Scientist: Which surface of the target, a DUF386 family protein from Mucilaginibacter, does this minibinder cover?

Target: MENMQHITASKEAAENWFKSESYLNGLEIKPHAATDILEFARQYAANKQQWDTAFEYLKNTDLKSLNEGKHSLEGSDLYIAVSESTNKDLADAKWESHKKAIDIQYVIDGAEQMGVTQASQLNVTDPYDELKDVMFYKGEGELHLATPAEFFIFFPSDVHRPMVKADGYWGSKKIVLKLKYIE

Starting binder: MTEEQEEAVVNALVGLGMDLFKEKHPELFEKYKKDDEFMNALFKAIKKDVEPWFDKHAASPATRARRARQR

Here is the predicted structure of the unmutated complex.
Amino acid sequence: MENMQHITASKEAAENWFKSESYLNGLEIKPHAATDILEFARQYAANKQQWDTAFEYLKNTDLKSLNEGKHSLEGSDLYIAVSESTNKDLADAKWESHKKAIDIQYVIDGAEQMGVTQASQLNVTDPYDELKDVMFYKGEGELHLATPAEFFIFFPSDVHRPMVKADGYWGSKKIVLKLKYIE
Amino acid sequence: MTEEQEEAVVNALVGLGMDLFKEKHPELFEKYKKDDEFMNALFKAIKKDVEPWFDKHAASPATRARRARQR
């Protein structure tokens, strides 16, 4: 299989790779512009197979037909969870990060707002919980509208704030894929 | 209608149902608005009523077939 180490050779190499969309393998859903391109290139090069598996799943599965709950993919330990839930008022939506997992979050129908920022912009409220792989924060940060047009990727270096109320939408149906973070 | 337009209509109908609950039962809404289990159950219940009706009367054959597979 193709050696991908060239995509981490420079910031420019990673940016050109990201813009090429070659990693999508024909998936028409695109990553949101807030994606940490350098981390994406590094993680893709470190384990191309898990990314290919995740994007092929999104491409080949009738996502709108999935029931709420966890799903499995034969031959893979890819984490797949579908939820249908209402959004939260901003004050009730938490900032969170993971250390072991990379999140791919895709709104299948409906909408929510999602924040993404760096830990340096926020204050820790709950220290890392090893059992749940989660850490919580408070503070302000930019929000993005999450719709079926684009998916989000959150690396351990990202802090994200999902499920924030979007005007005109009480909630969404959402799929979360969790990939393994490689140090 | 496109599939995207059909889903927007379904979302609008579900939104109206949620808004009507809030309007007609404001004390109950205020009591449970931060209860995720209640709010998620209400949201899903309204969707379960709206989607089959829309599928039967207005949805395209493609949308109807897709939602039938969910059942």

Colleague: A patch spanning the target's Glu84–Thr86 strand, the loop carrying Trp170 and the helix at Lys64. Every structure and binding outcome here is a prediction, with no measurement behind it.

Scientist: Take the binder mutations Asp19 to Glu and Arg66 to Thr. Asp19 hydrogen-bonds to the target's Trp170, and Arg66 rests against its Asp62, Lys64 and Ser65.

Colleague: This variant probably matches the start, which remains our working design. The longer Glu19 keeps the bond and adds packing on Trp170, while Thr66 loses steady contact. The effects may cancel.

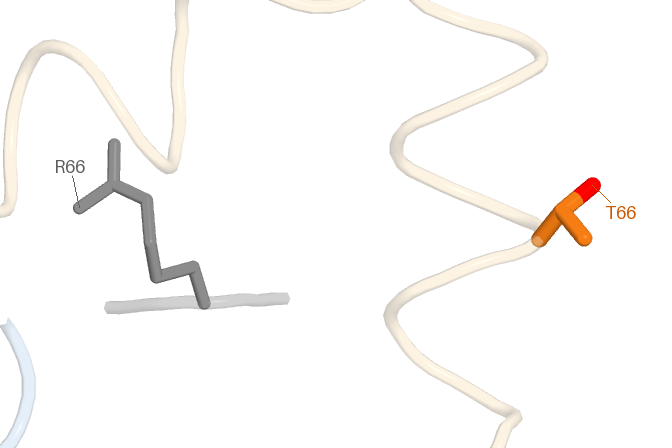
Arg66 to Thr, old side chain gray and new orange, with no target residue (blue in other close-ups) near enough to draw. Dashes in these pictures mark polar contacts in a single prediction; some don't hold up in repeat predictions, and the text doesn't count them.

Scientist: What about Glu3 to Leu with Phe29 to His? Glu3 forms a salt bridge with the target's Lys64, and Phe29 lies against its Trp170.

Colleague: Predicted binding strength decreases. Leu3 has no lasting contact, and the smaller, more polar His29 only grazes Trp170. Either loss could be responsible.

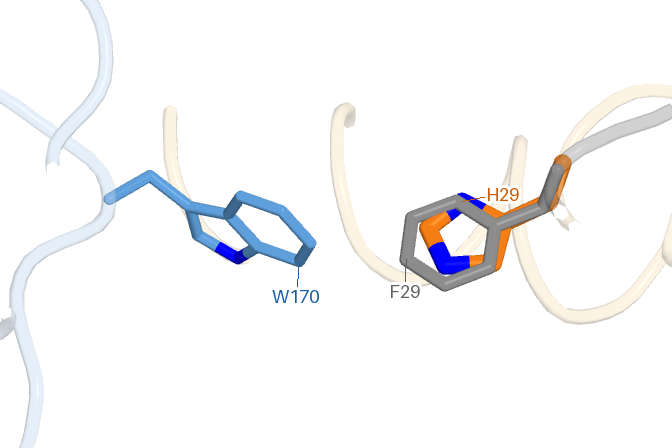
Phe29 to His beside the target's Trp170.

Scientist: And Glu3 to Met, again at that bridge, with Phe43 to Met? Phe43 covers the target's Ser85, Thr86, Trp170 and Gly171.

Colleague: That erodes modelled binding. Met43 keeps those neighbors and adds Glu84, but Met3 holds nothing. The missing bridge or the missing flat ring could explain it.

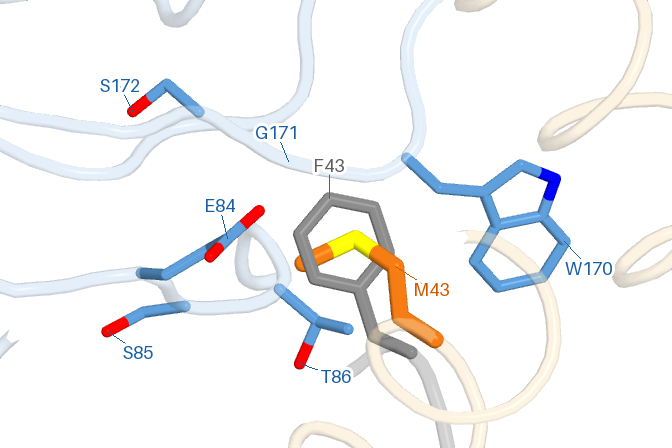
Phe43 to Met amid the target's Glu84–Thr86 and Trp170–Ser172.

Scientist: How do Met18 to Val, Asp19 to Tyr and Gln70 to Tyr compare? The first two touch the target's Trp170; Gln70 bonds to its Lys64 backbone and touches Ser65.

Colleague: They probably underperform the working design by far. No reliable pose emerges, so new contacts are unknown. Shorter Val may fall short of Trp170, or the tyrosines may crowd the interface.

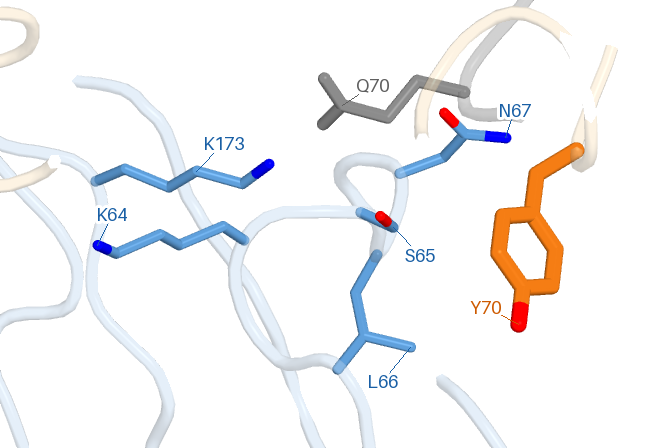
Gln70 to Tyr, overlaid on the earlier pose near the target's Lys64, Ser65 and Lys173.

Scientist: Consider Asp36 to Asn and Lys44 to Met. Asp36 pairs with the target's Lys88; Lys44 pairs with its Glu68 and leans on Glu84.

Colleague: Binding strength is expected to drop sharply, and the binder's placement becomes uncertain. Both replacements are neutral, so the loss of salt bridges is a plausible cause.

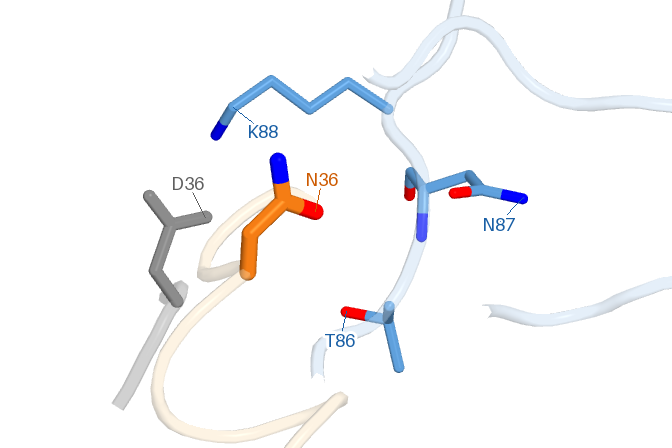
Asp36 to Asn, overlaid on the earlier pose by the target's Thr86–Lys88.

Scientist: What does Val10 to Ile do alongside Asp19 to Glu? Val10 has no stable target contact, and Asp19 has its bond to Trp170.

Colleague: It boosts predicted binding, and both mutations enter the working design. Glu19 again bonds to and packs on Trp170, and Phe43 also reaches the target's Ser172. Ile10 stays off the target. Glu19's reach may help, but its effect isn't isolated.

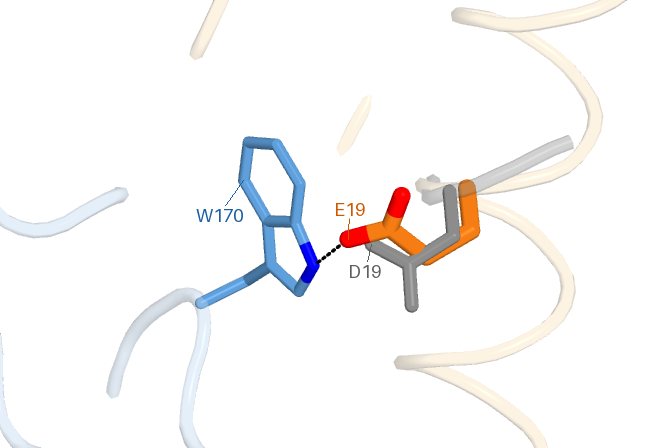
Asp19 to Glu beside the target's Trp170.

Scientist: Next are Gly15 to Val, Lys24 to Glu and Ala58 to Ile. Gly15 just brushes the target's Trp170; the others have no regular target contact.

Colleague: This variant probably outperforms the working design, and replaces it. Val15 packs on Trp170, although Glu19 loses its contacts there. Glu24 and Ile58 remain off the interface. Valine plausibly fills space that glycine leaves empty, but the credit is shared.

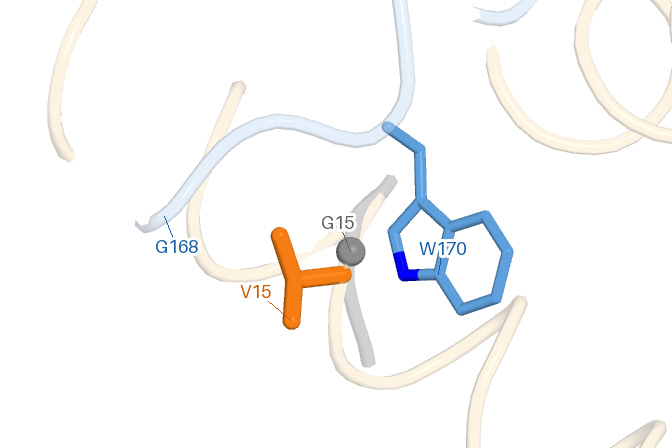
Gly15 to Val near the target's Gly168 and Trp170.

Scientist: How about Asp36 to Ile and Lys44 to Glu, at the bridges to the target's Lys88 and Glu68?

Colleague: Computed binding strength falls steeply. The binder sits differently, with Ile36 against the target's Glu84, Ser85, Gly171 and Ser172, and Glu44 disengaged. In the old pose Glu44 would face acidic residues, so repulsion may add to the lost bridges.

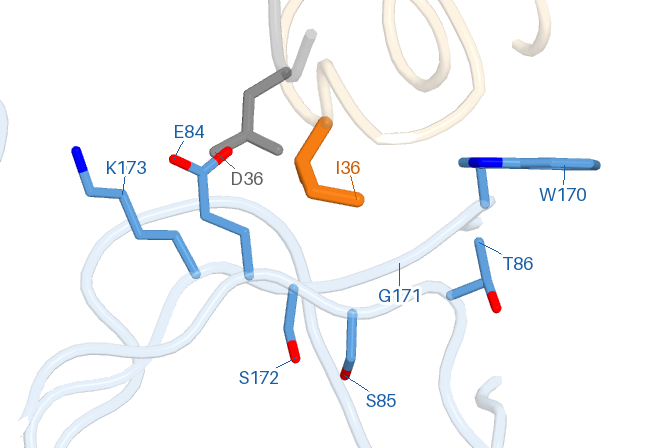
Ile replacing Asp36, near the target's Glu84–Thr86 and Trp170–Lys173.

Scientist: And Glu3 to Gly with Lys22 to Phe? Glu3 pairs with the target's Lys64, and Lys22 now lies against its Trp170.

Colleague: They badly erode predicted binding, leaving no dependable pose. Glycine removes the charge and may loosen the helix, while Phe could crowd Trp170.

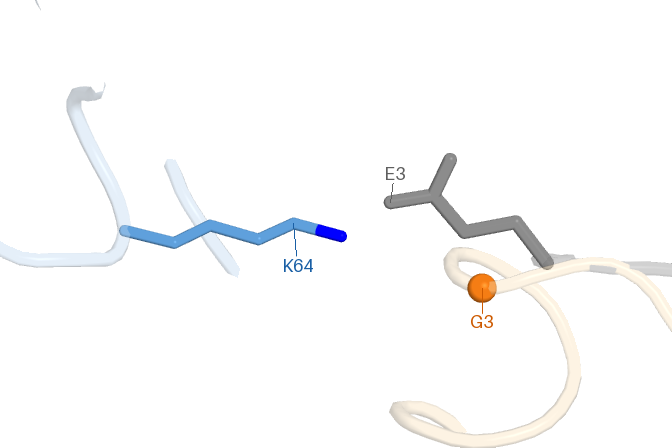
Glu3 to Gly, overlaid on the earlier pose beside the target's Lys64.

Scientist: Take Asn40 to Ser and Lys47 to His. Asn40 touches the target's Ser85 and bonds to Thr86's backbone and side chain. Lys47 bridges to the target's Glu84 and Asp109.

Colleague: The variant probably falls far below the working design. Ser40 keeps Ser85 and the backbone bond but misses Thr86's side chain, and His47 only hydrogen-bonds to Glu84. Both seem too short, and histidine is mostly uncharged.

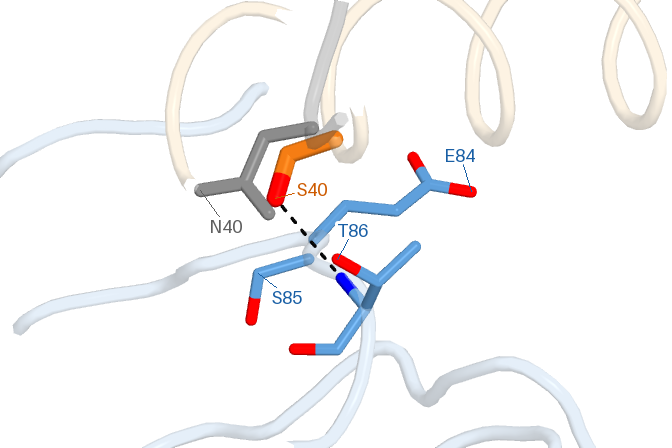
Asn40 to Ser along the target's Glu84–Thr86.

Scientist: What of Asn40 to Gln, at that Thr86 contact, with Phe43 to Leu, which sits between the target's strand and Trp170?

Colleague: Predicted binding strength decreases greatly, and the pose shifts. Gln40 bonds to the target's Glu68 instead, and Leu43 retains only Thr86 and Trp170. The binder's Met18, Phe29 and Met39 leave Trp170 as Asn11 and Val14 move in. Exact length and shape appear to matter here.

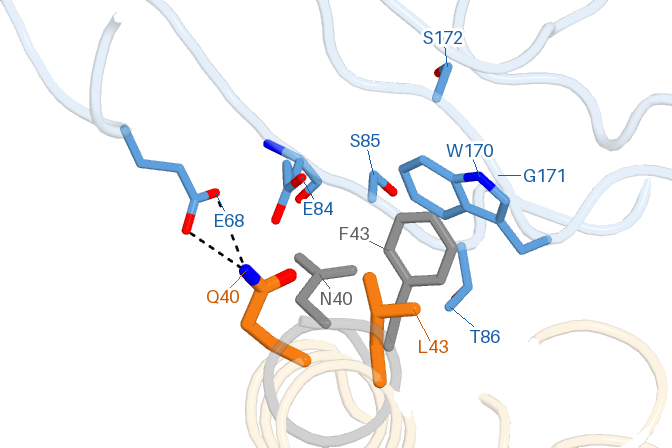
Phe43 to Leu and Asn40 to Gln near the target's Glu68, Thr86 and Trp170.

Scientist: Suppose Val15 to Phe and Met18 to Phe, both on the target's Trp170, come with Asn40 to Ser at its Thr86.

Colleague: That greatly weakens modelled binding. Both rings touch Trp170, with Phe15 adding the target's Gly168 and Tyr169, and Phe18 its Thr86. Yet the binder's Asn11 loses its bond to Gly168's backbone, and Ser40 again misses Thr86's side chain. Those bonds may outweigh extra bulk.

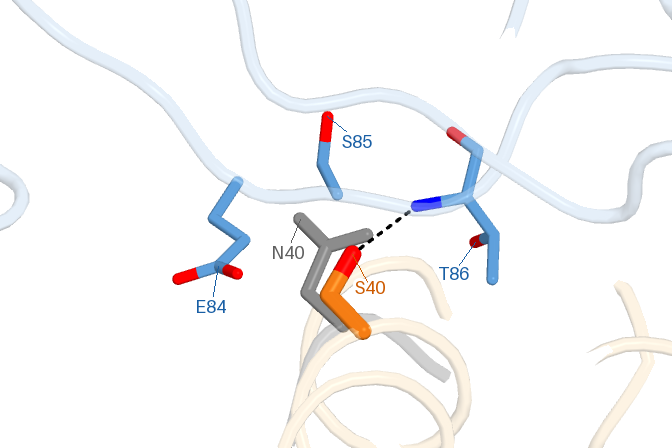
Asn40 to Ser beside the target's Ser85 and Thr86.

Scientist: And Glu7 to Lys with Phe29 to Tyr? Glu7 pairs with the target's Lys64 but lies near its acidic Asp109; Phe29 touches Trp170.

Colleague: It probably matches the working design, which stays. Tyr29 preserves the ring contact, and Lys7 sits by the like-charged Lys64. One repulsion may simply replace another.

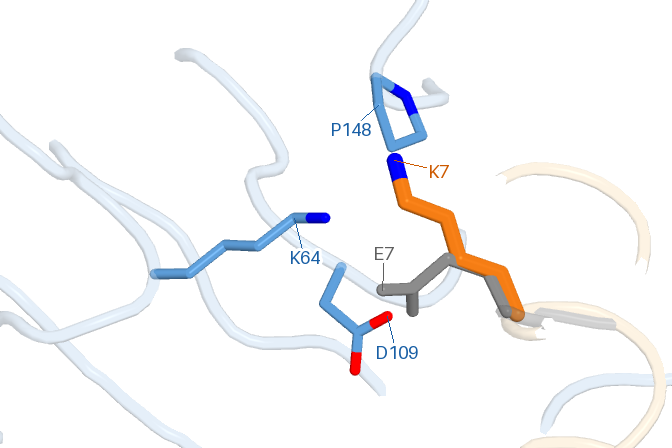
Glu7 to Lys near the target's Lys64 and Asp109.

Scientist: What about Met39 to Lys and Phe43 to His? Both rest on the target's Thr86 and Trp170.

Colleague: Expected binding strength plunges, and no trustworthy pose results. Burying charged or polar groups in this hydrophobic cluster is likely costly.

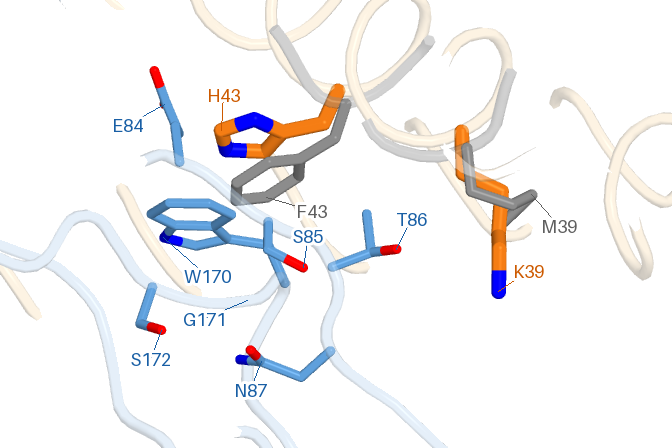
Met39 to Lys and Phe43 to His near the target's Thr86 and Trp170.

Scientist: Consider Glu7 to Ser and Pro52 to Ala. Glu7 lies between the target's Lys64 and Asp109, and Pro52 has no steady partner on the target.

Colleague: They boost predicted binding, and both are kept. Ser7 only skims Lys64, Ala52 stays off the target, and Glu19 regains Trp170. Neutral serine may avoid both repulsions, and alanine may steady its helix.

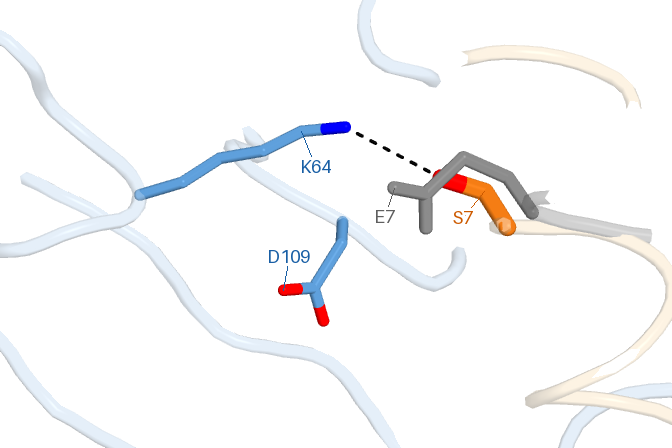
Glu7 to Ser near the target's Lys64 and Asp109.

Scientist: Which design is best overall?

Colleague: That one, predicted to bind far better than the start. It carries Ser7, Ile10, Val15, Glu19, Glu24, Ala52 and Ile58.

Final binder: MTEEQESAVINALVVLGMELFKEEHPELFEKYKKDDEFMNALFKAIKKDVEAWFDKHIASPATRARRARQR

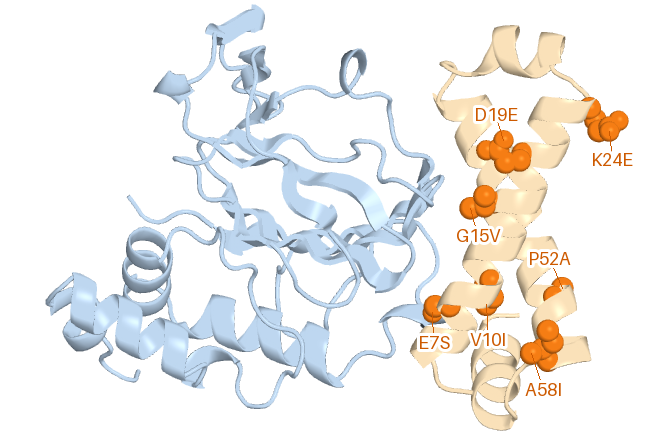
The final complex, target pale blue and binder pale orange, with changed side chains as orange spheres.

Scientist: So what does this target want?

Colleague: The predictions favor a hydrophobic cradle for its Trp170, made from the binder's Val15, Met18, Met39, Phe43 and Phe or Tyr at 29, with Glu19 alongside. They favor Asn40 bonding to the target's Thr86, and Asn11 to its Gly168 backbone. Around these go complementary charges: the binder's Glu3 for Lys64, Asp36 for Lys88, Lys44 for Glu68, and Lys47 for Glu84 and Asp109. Small, neutral Ser suits position 7.

Because mutations come in groups, individual roles remain inferences. Still, the predictions argue against removing those charges, resizing Asn40, or putting polar groups or extra rings inside the cradle.